# Side-chain requirements of an antibody interface with a DUF7352 protein

A site made of strands and loops, with nonpolar side chains lying among polar and charged ones, poses a problem of balance. A binder must cover the nonpolar surface without crowding it, and must replace the hydrogen bonds to water that any buried polar group gives up. Here an antibody Fv faces such a site on a DUF7352 domain-containing protein from Riemerella anatipestifer. Every structure and binding outcome described is computed rather than measured.

Target sequence: MNKVVYKYPLLVQGVQFVSLPKGAEILSVQEQHGIPCLWALVNPLAEKEDVRILTSSTGEVFNTKNLKYIGTYQLPGNGFVGHLFKYLD

Starting heavy-chain and light-chain sequences: VH: EVQLLESGGGLVQPGGSLRLTCATSGFTNNGYFLSWVRQAPGKGLEWVSSYIQAAGYTYYADSVKGRFTISRDNSKSTLSLHMNSLRAEDSALYFCAKLEMGPGPSLVFSSWGQGTLVTVSS VL: DIQMTQSPSTLSASVGDRVTITCRASQSIGYNLAWYQQKPGKAPKLLIYTAFELESGVPSRFSGSGSGTEFTLTISSLQPDDFATYYCQHDDNMLLTFGQGTKVEIK

Modelled complex:
Amino acid sequence: MNKVVYKYPLLVQGVQFVSLPKGAEILSVQEQHGIPCLWALVNPLAEKEDVRILTSSTGEVFNTKNLKYIGTYQLPGNGFVGHLFKYLD
Amino acid sequence: EVQLLESGGGLVQPGGSLRLTCATSGFTNNGYFLSWVRQAPGKGLEWVSSYIQAAGYTYYADSVKGRFTISRDNSKSTLSLHMNSLRAEDSALYFCAKLEMGPGPSLVFSSWGQGTLVTVSS
Amino acid sequence: DIQMTQSPSTLSASVGDRVTITCRASQSIGYNLAWYQQKPGKAPKLLIYTAFELESGVPSRFSGSGSGTEFTLTISSLQPDDFATYYCQHDDNMLLTFGQGTKVEIK
């Protein structure tokens, strides 16, 4: 079974759901062309599931329970910095 | 609802210039790309140029580099294509289209206008 | 540059027929291929993205398959609304390329 690295564009917002193939391994978050993207190693043919993602800004107080840090992205235009976490369930 | 309306097409002589305009509405964020795609009469689709809203980057097909300029006026919600040094092979119906970064590897055209006709003829 | 070649250029079929259209890339492009439908006098409409993913609102009789260099668009049972020209599309570092098109005509 071959796996590939896919990108998944993100909204710039606090909590969002990203539809990923089951068994996806989240690798990083990085900006491309001004758009933050989640980069994951996936089987594209696998059934999709929703993964809950949190974006927190620098200095924001938030509940850290059951979160796994993914990475930090920085947008070129307005300088927004987002710290990305996956909910563990 | 995303809406795209092209205007500014017409008849022009070889070597001439023309400015196409696309009125855009219904966009909910800055994470979109705007593009021009053309279609010569009886022929297939050819991508011309893209403007990346989030970063302001521009991209051009080799066939139009140095002759065409894409620009965006956010205050008027318009996309423009300034075409210089026009050639007979530039004759086409020019579509304005919304280009989206989809899940996975690809960029796809999710919304299209109805096109504006450019005829380059002596 | 990656060239996209469609076959056949024109296809004659009857309502109810299974129709298959092929798009070939000059080198491997993974799953990075989309399919569009264009009816005369109309703008194109997205059908399939990422080689096999059906766009929302597109009838389930449309399906896509393939990876690497060879891709197919299949219409399982052709309907009157499906007589149109179909295009494949690929992008490479923000450079977009369409196939030359396949016209599906009534037999």

Residues are numbered sequentially along each chain. Each mutant is built on and compared with the current lead, initially the starting design.

## 1. Heavy-chain G31Y, A55V and Y57K

With G31Y, A55V and Y57K, the binder is expected to bind more tightly. Heavy-chain Gly31 only grazes target Ile35, whereas tyrosine in this CDR-H1 position covers Leu11, Val12, Ile35 and Pro36. In CDR-H2, Val55 settles against target His33, and Lys57 gives up the tyrosine's faint contact with it. Burial of the nonpolar patch plausibly helps, although the mutations are not separated here. All three enter the current lead.

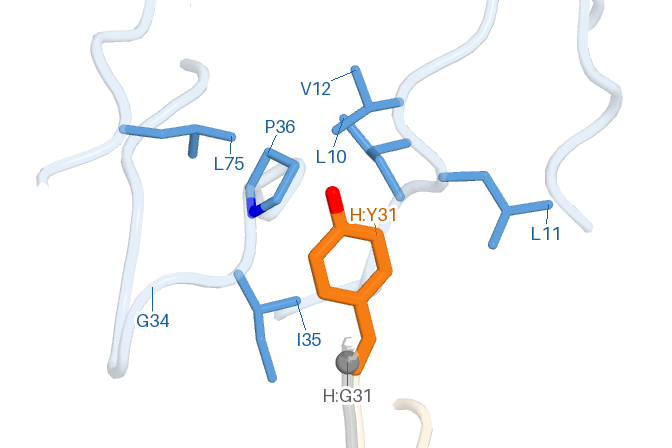
Heavy-chain G31Y beside target Leu11, Val12, Ile35 and Pro36, with the old side chain gray, the new one orange and target residues blue. Dashes in these pictures mark polar contacts in a single prediction; only those that persist from model to model count as bonds in the text.

## 2. Heavy-chain I52P, Y59F and P103R

With I52P, Y59F and P103R, the modelled binder holds the target far less firmly. In the current lead, heavy-chain Ile52 rests on target His33, Tyr59 brushes it, and Pro103 of CDR-H3 lies against Tyr8. The mutant has no reliable placement. Adding one proline and removing another could reshape both loops, but the cause is unresolved.

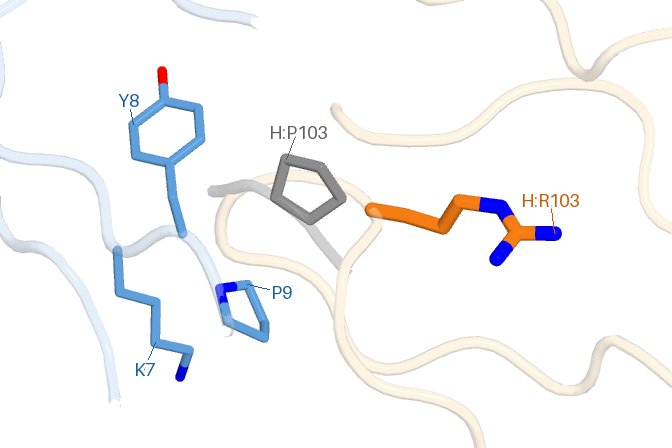
Heavy-chain P103R, laid onto the earlier design's pose, near target Lys7, Tyr8 and Pro9.

## 3. Heavy-chain I52Y and M101Y, light-chain E53W

The sequence containing I52Y, M101Y and E53W is predicted to bind far more loosely. Large aromatics replace heavy-chain Ile52, beside target His33, and Met101, against target Lys7, Pro9 and Gln32. Tryptophan also cannot form the salt bridge that light-chain Glu53 makes with target Lys48. Either crowding or the lost charge could matter, and no dependable complex emerges to distinguish them.

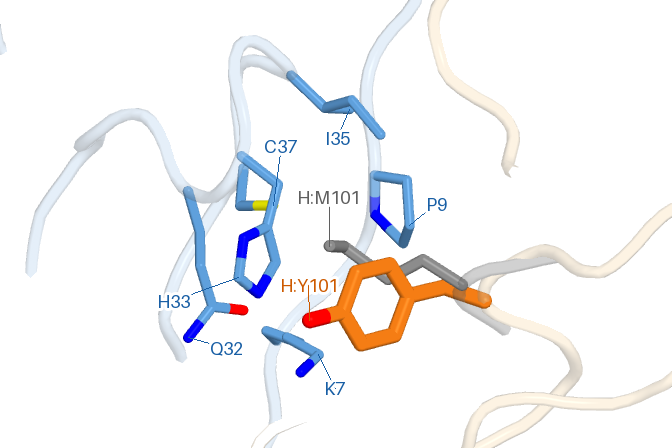
Heavy-chain M101Y, laid onto the earlier design's pose, among target Lys7, Pro9, Gln32 and Ile35.

## 4. Heavy-chain V55F, Y59N and G104E

For V55F, Y59N and G104E, the computed result is that binding deteriorates sharply. Heavy-chain Val55 and, marginally, Tyr59 meet target His33 in the current lead, while Gly104 forms a backbone-to-backbone hydrogen bond with target Lys7. A glutamate may be hard to fit where two main chains approach so closely, though the mutant's position is too uncertain to show this.

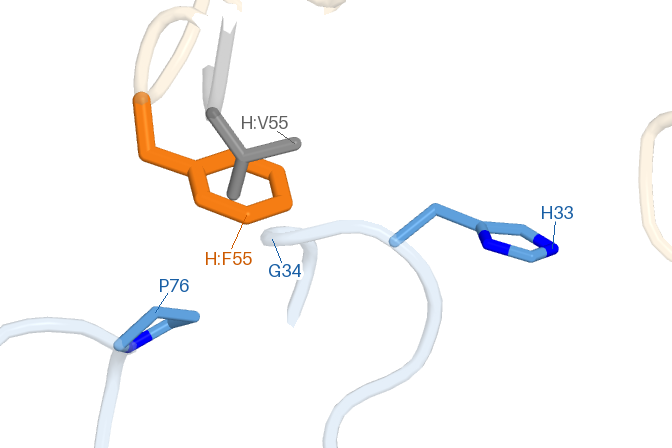
Heavy-chain V55F near target His33, Gly34 and Pro76.

## 5. Heavy-chain G104Y, light-chain T50I and F52L

With G104Y, T50I and F52L, the binder is expected to bind much less tightly. Heavy-chain Gly104 again acquires a side chain next to target Lys7. In CDR-L2, the mutations replace Thr50, which skims target Tyr6, and Phe52, which covers Pro44 and Leu45. No trustworthy pose results, so the glycine, also replaced in the previous mutant, is only a suspect.

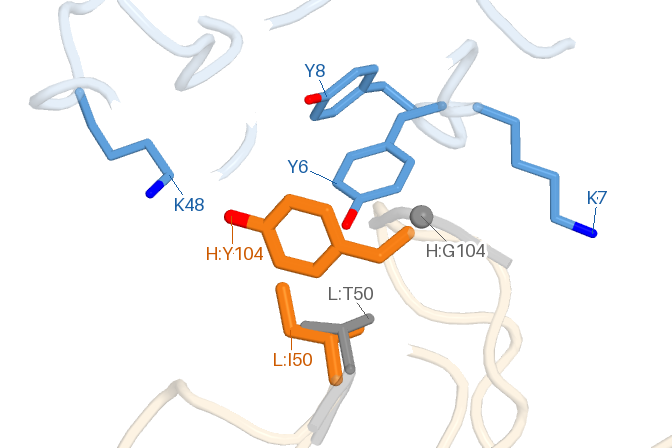
Heavy-chain G104Y and light-chain T50I near target Tyr6, Lys7, Tyr8 and Lys48.

## 6. Heavy-chain I52N, light-chain F52Q

With I52N and F52Q, the modelled binder holds the target more firmly. Heavy-chain Asn52 exchanges isoleucine's packing for a hydrogen bond to the backbone of target His33. Light-chain Gln52 keeps the contact with target Leu45 but leaves Pro44. Heavy-chain Met101 also reaches target Ile35 and Cys37, while Val55 withdraws from His33. Satisfying a loop backbone group with a small amide is a plausible benefit, but neither mutation is tested alone. Both join the current lead.

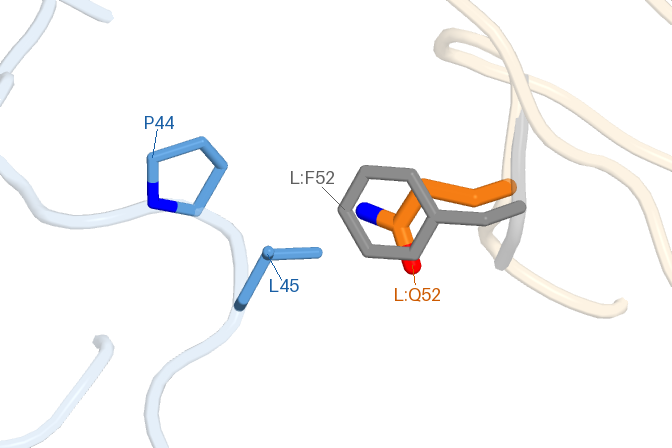
Light-chain F52Q beside target Pro44 and Leu45.

## 7. Heavy-chain G102M

The sequence containing G102M is predicted to bind more tightly. Like the glycine, heavy-chain Met102 makes only glancing contact with target Lys7 and Pro9, and neighbouring Met101 loses a contact with His33. The contacts therefore do not explain the gain. One possibility is that replacing glycine restrains CDR-H3 in a useful shape. The mutation is carried forward.

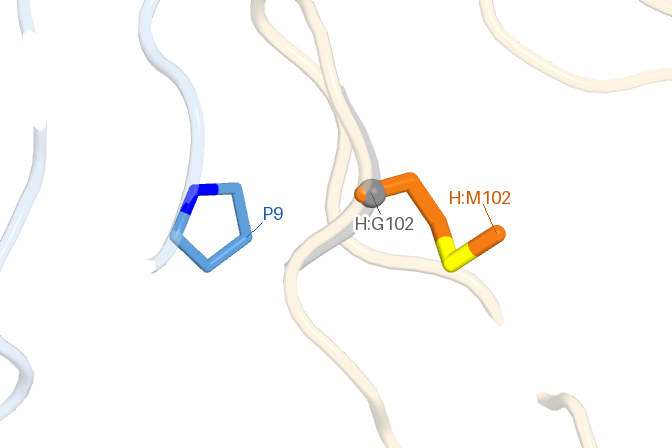
Heavy-chain G102M near target Pro9.

## 8. Heavy-chain P103I and P105V

For P103I and P105V, the prediction is a steep decline in binding. Heavy-chain Ile103 still meets target Tyr8, but Val105 loses the proline's packing on Tyr6 and its backbone hydrogen bond to Lys7. Light-chain Tyr31 also parts from target Pro44. The proline rings probably hold CDR-H3 in register with the target strand, a role that nonpolar bulk alone does not fill.

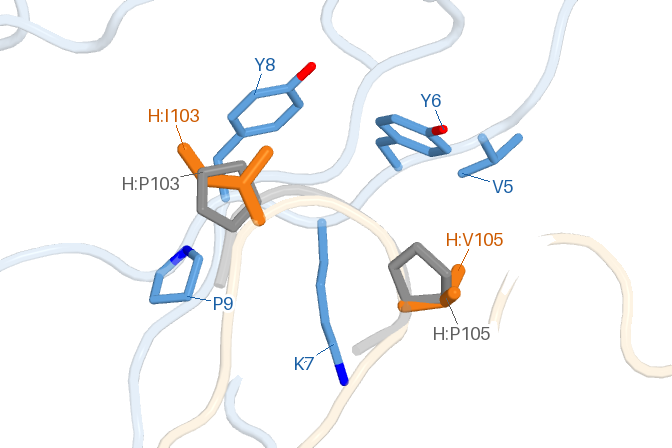
Heavy-chain P103I and P105V along target Tyr6, Lys7 and Tyr8.

## 9. Heavy-chain G104Y, light-chain Y31A

With G104Y and Y31A, the binder is expected to bind far less tightly. Heavy-chain Tyr104 retains the backbone bond to target Lys7 and leans on Tyr6, but Pro105 loses its own contact with that ring. In CDR-L1, alanine abandons the surface that Tyr31 covers on target Val4, Tyr6 and Pro44. Both changes disturb the packing around Tyr6, and either could be costly.

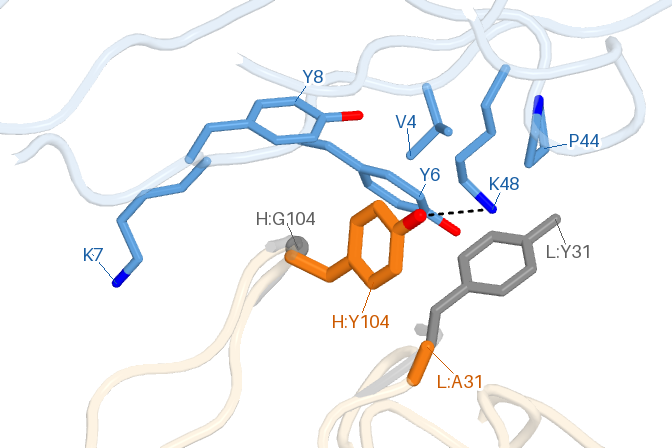
Heavy-chain G104Y and light-chain Y31A around target Val4, Tyr6, Lys7 and Pro44.

## 10. Light-chain Q52V

With Q52V, the modelled binder holds the target about as firmly. In the current lead's structure, light-chain Gln52 only brushes target Pro44, whereas valine rests on Leu45. The added nonpolar contact brings no clear advantage, suggesting a peripheral, tolerant position. Glutamine is retained.

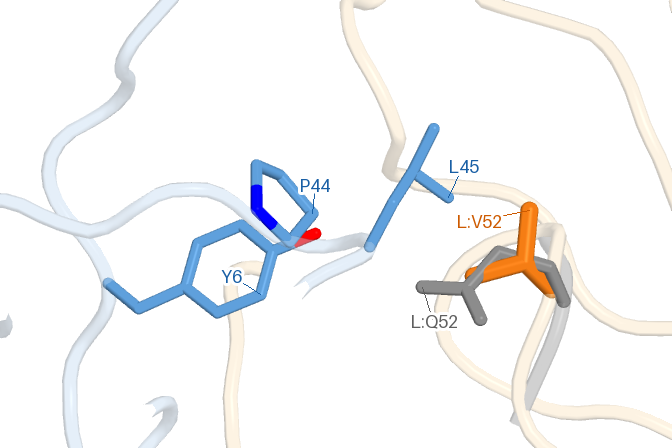
Light-chain Q52V near target Pro44 and Leu45.

## 11. Heavy-chain Y31V

The sequence containing Y31V is predicted to bind more loosely. Heavy-chain Tyr31 spans target Val12, Ile35, Pro36 and Leu75, of which valine reaches only Ile35. A new contact between heavy-chain Asn29 and target Leu11 does not compensate. This isolated change supports tyrosine's contribution to the first mutant, and suggests that the patch needs breadth as well as hydrophobicity.

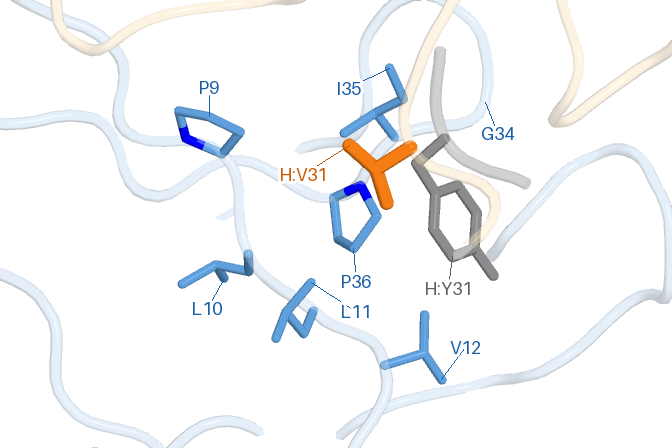
Heavy-chain Y31V facing target Leu11, Val12, Ile35 and Pro36.

## 12. Heavy-chain G104I

For G104I, the computed result is that binding deteriorates severely. Heavy-chain Ile104 preserves the backbone bond to target Lys7 and adds packing on Tyr6. However, heavy-chain Pro105 loses target Tyr6, heavy-chain Met101 loses Cys37, and light-chain Tyr31 loses Pro44. Since this mutation stands alone, the glycine itself matters. A side chain here probably displaces its neighbours or strains the loop.

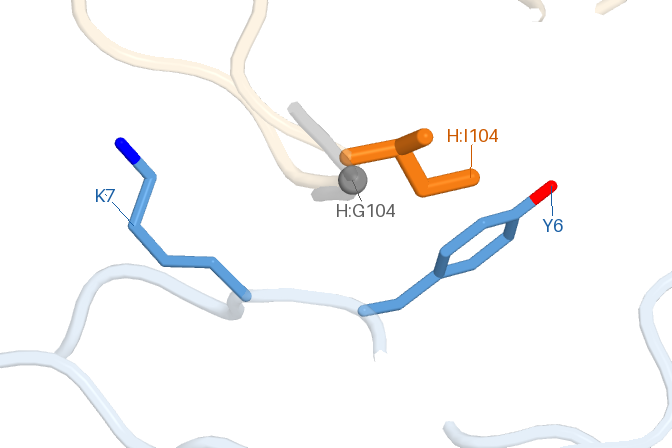
Heavy-chain G104I beside target Tyr6 and Lys7.

## 13. Heavy-chain M101F

With M101F, the binder is expected to bind about as tightly. Phenylalanine occupies the same surface as methionine, formed by target Lys7, Pro9, Gln32, Ile35 and Cys37, although light-chain Met94 slips away from target His33. The site apparently accepts either large nonpolar side chain, and the current lead keeps methionine.

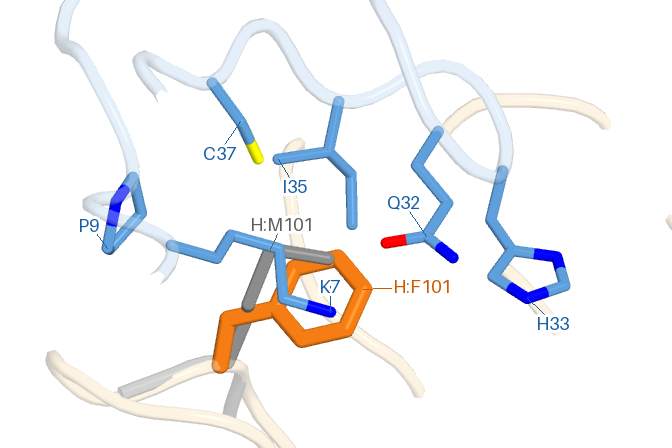
Heavy-chain M101F among target Lys7, Pro9, Gln32, Ile35 and Cys37.

## 14. Heavy-chain Y31I, M101F and M102G

With Y31I, M101F and M102G, the modelled binder holds the target much less firmly. Heavy-chain Ile31 touches target Leu11 and Ile35 but relinquishes Val12, Pro36 and Leu75. Phe101 shifts from target Gln32 and Cys37 toward His33, and Gly102 merely grazes Lys7. Because M101F alone is neutral in the prediction, the smaller residue at 31 and the reversal of G102M are the likelier causes.

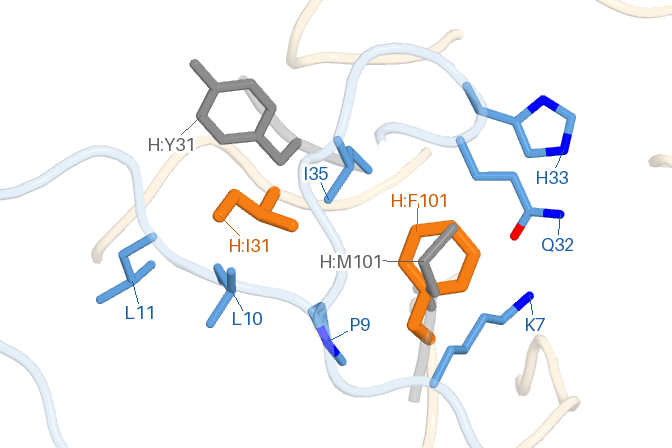
Heavy-chain M101F and Y31I near target Lys7, Pro9, Leu11, His33 and Ile35.

## 15. Heavy-chain G104F, light-chain M94Q

The sequence containing G104F and M94Q is predicted to bind far more loosely. Phenylalanine replaces the heavy-chain glycine bonded to target Lys7, and polar glutamine replaces the CDR-L3 methionine lying against target His33. The mutant cannot be placed with confidence. The result agrees with the other replacements of Gly104, leaving the effect of M94Q unknown.

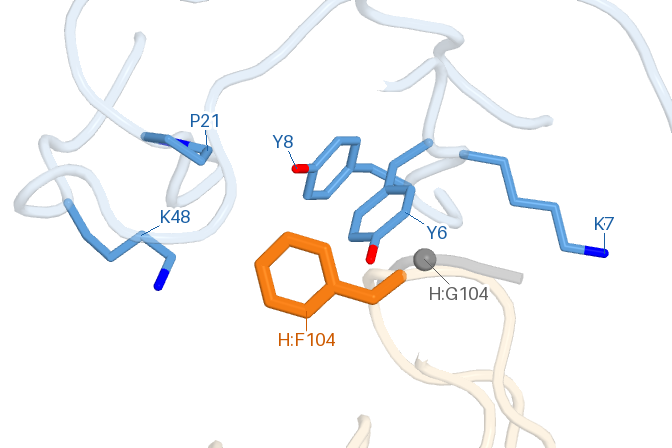
Heavy-chain G104F near target Tyr6, Lys7 and Tyr8.

## The resulting design and the demands of the site

The best design is the seventh mutant, carrying heavy-chain G31Y, I52N, A55V, Y57K and G102M with light-chain F52Q. Its interface is modelled with confidence, and its predicted binding is far stronger than that of the starting design.

Final sequences: VH: EVQLLESGGGLVQPGGSLRLTCATSGFTNNYYFLSWVRQAPGKGLEWVSSYNQAVGKTYYADSVKGRFTISRDNSKSTLSLHMNSLRAEDSALYFCAKLEMMPGPSLVFSSWGQGTLVTVSS VL: DIQMTQSPSTLSASVGDRVTITCRASQSIGYNLAWYQQKPGKAPKLLIYTAQELESGVPSRFSGSGSGTEFTLTISSLQPDDFATYYCQHDDNMLLTFGQGTKVEIK

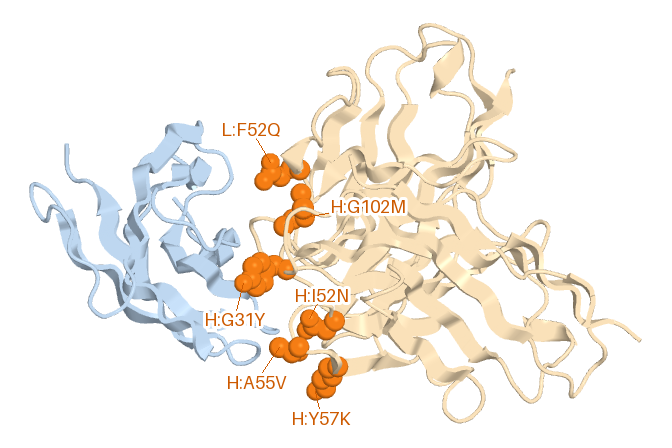
The final complex, with the target pale blue, the binder pale orange and side chains that differ from the start as orange spheres.

The predictions favor a CDR-H3 that lies closely along target Tyr6 to Pro9. Glycine at heavy-chain 104 allows backbone pairing with target Lys7, and its flanking prolines rest on Tyr8 and Tyr6. Heavy-chain 101 suits methionine or phenylalanine, and 102 favors methionine over glycine despite little direct contact.

Beyond this loop, they favor a broad aromatic side chain at heavy-chain 31, covering target Val12, Ile35, Pro36 and Leu75. Support is less direct for a small amide at heavy-chain 52, bonded to the backbone of target His33, for light-chain Tyr31 against Val4, Tyr6 and Pro44, and for light-chain Glu53 opposite Lys48. Light-chain 52 accepts either glutamine or valine.

The changes to avoid, on these predictions, are adding a side chain at heavy-chain 104, replacing both flanking prolines, and shrinking heavy-chain Tyr31. A new contact is of little value when it displaces the packing around it.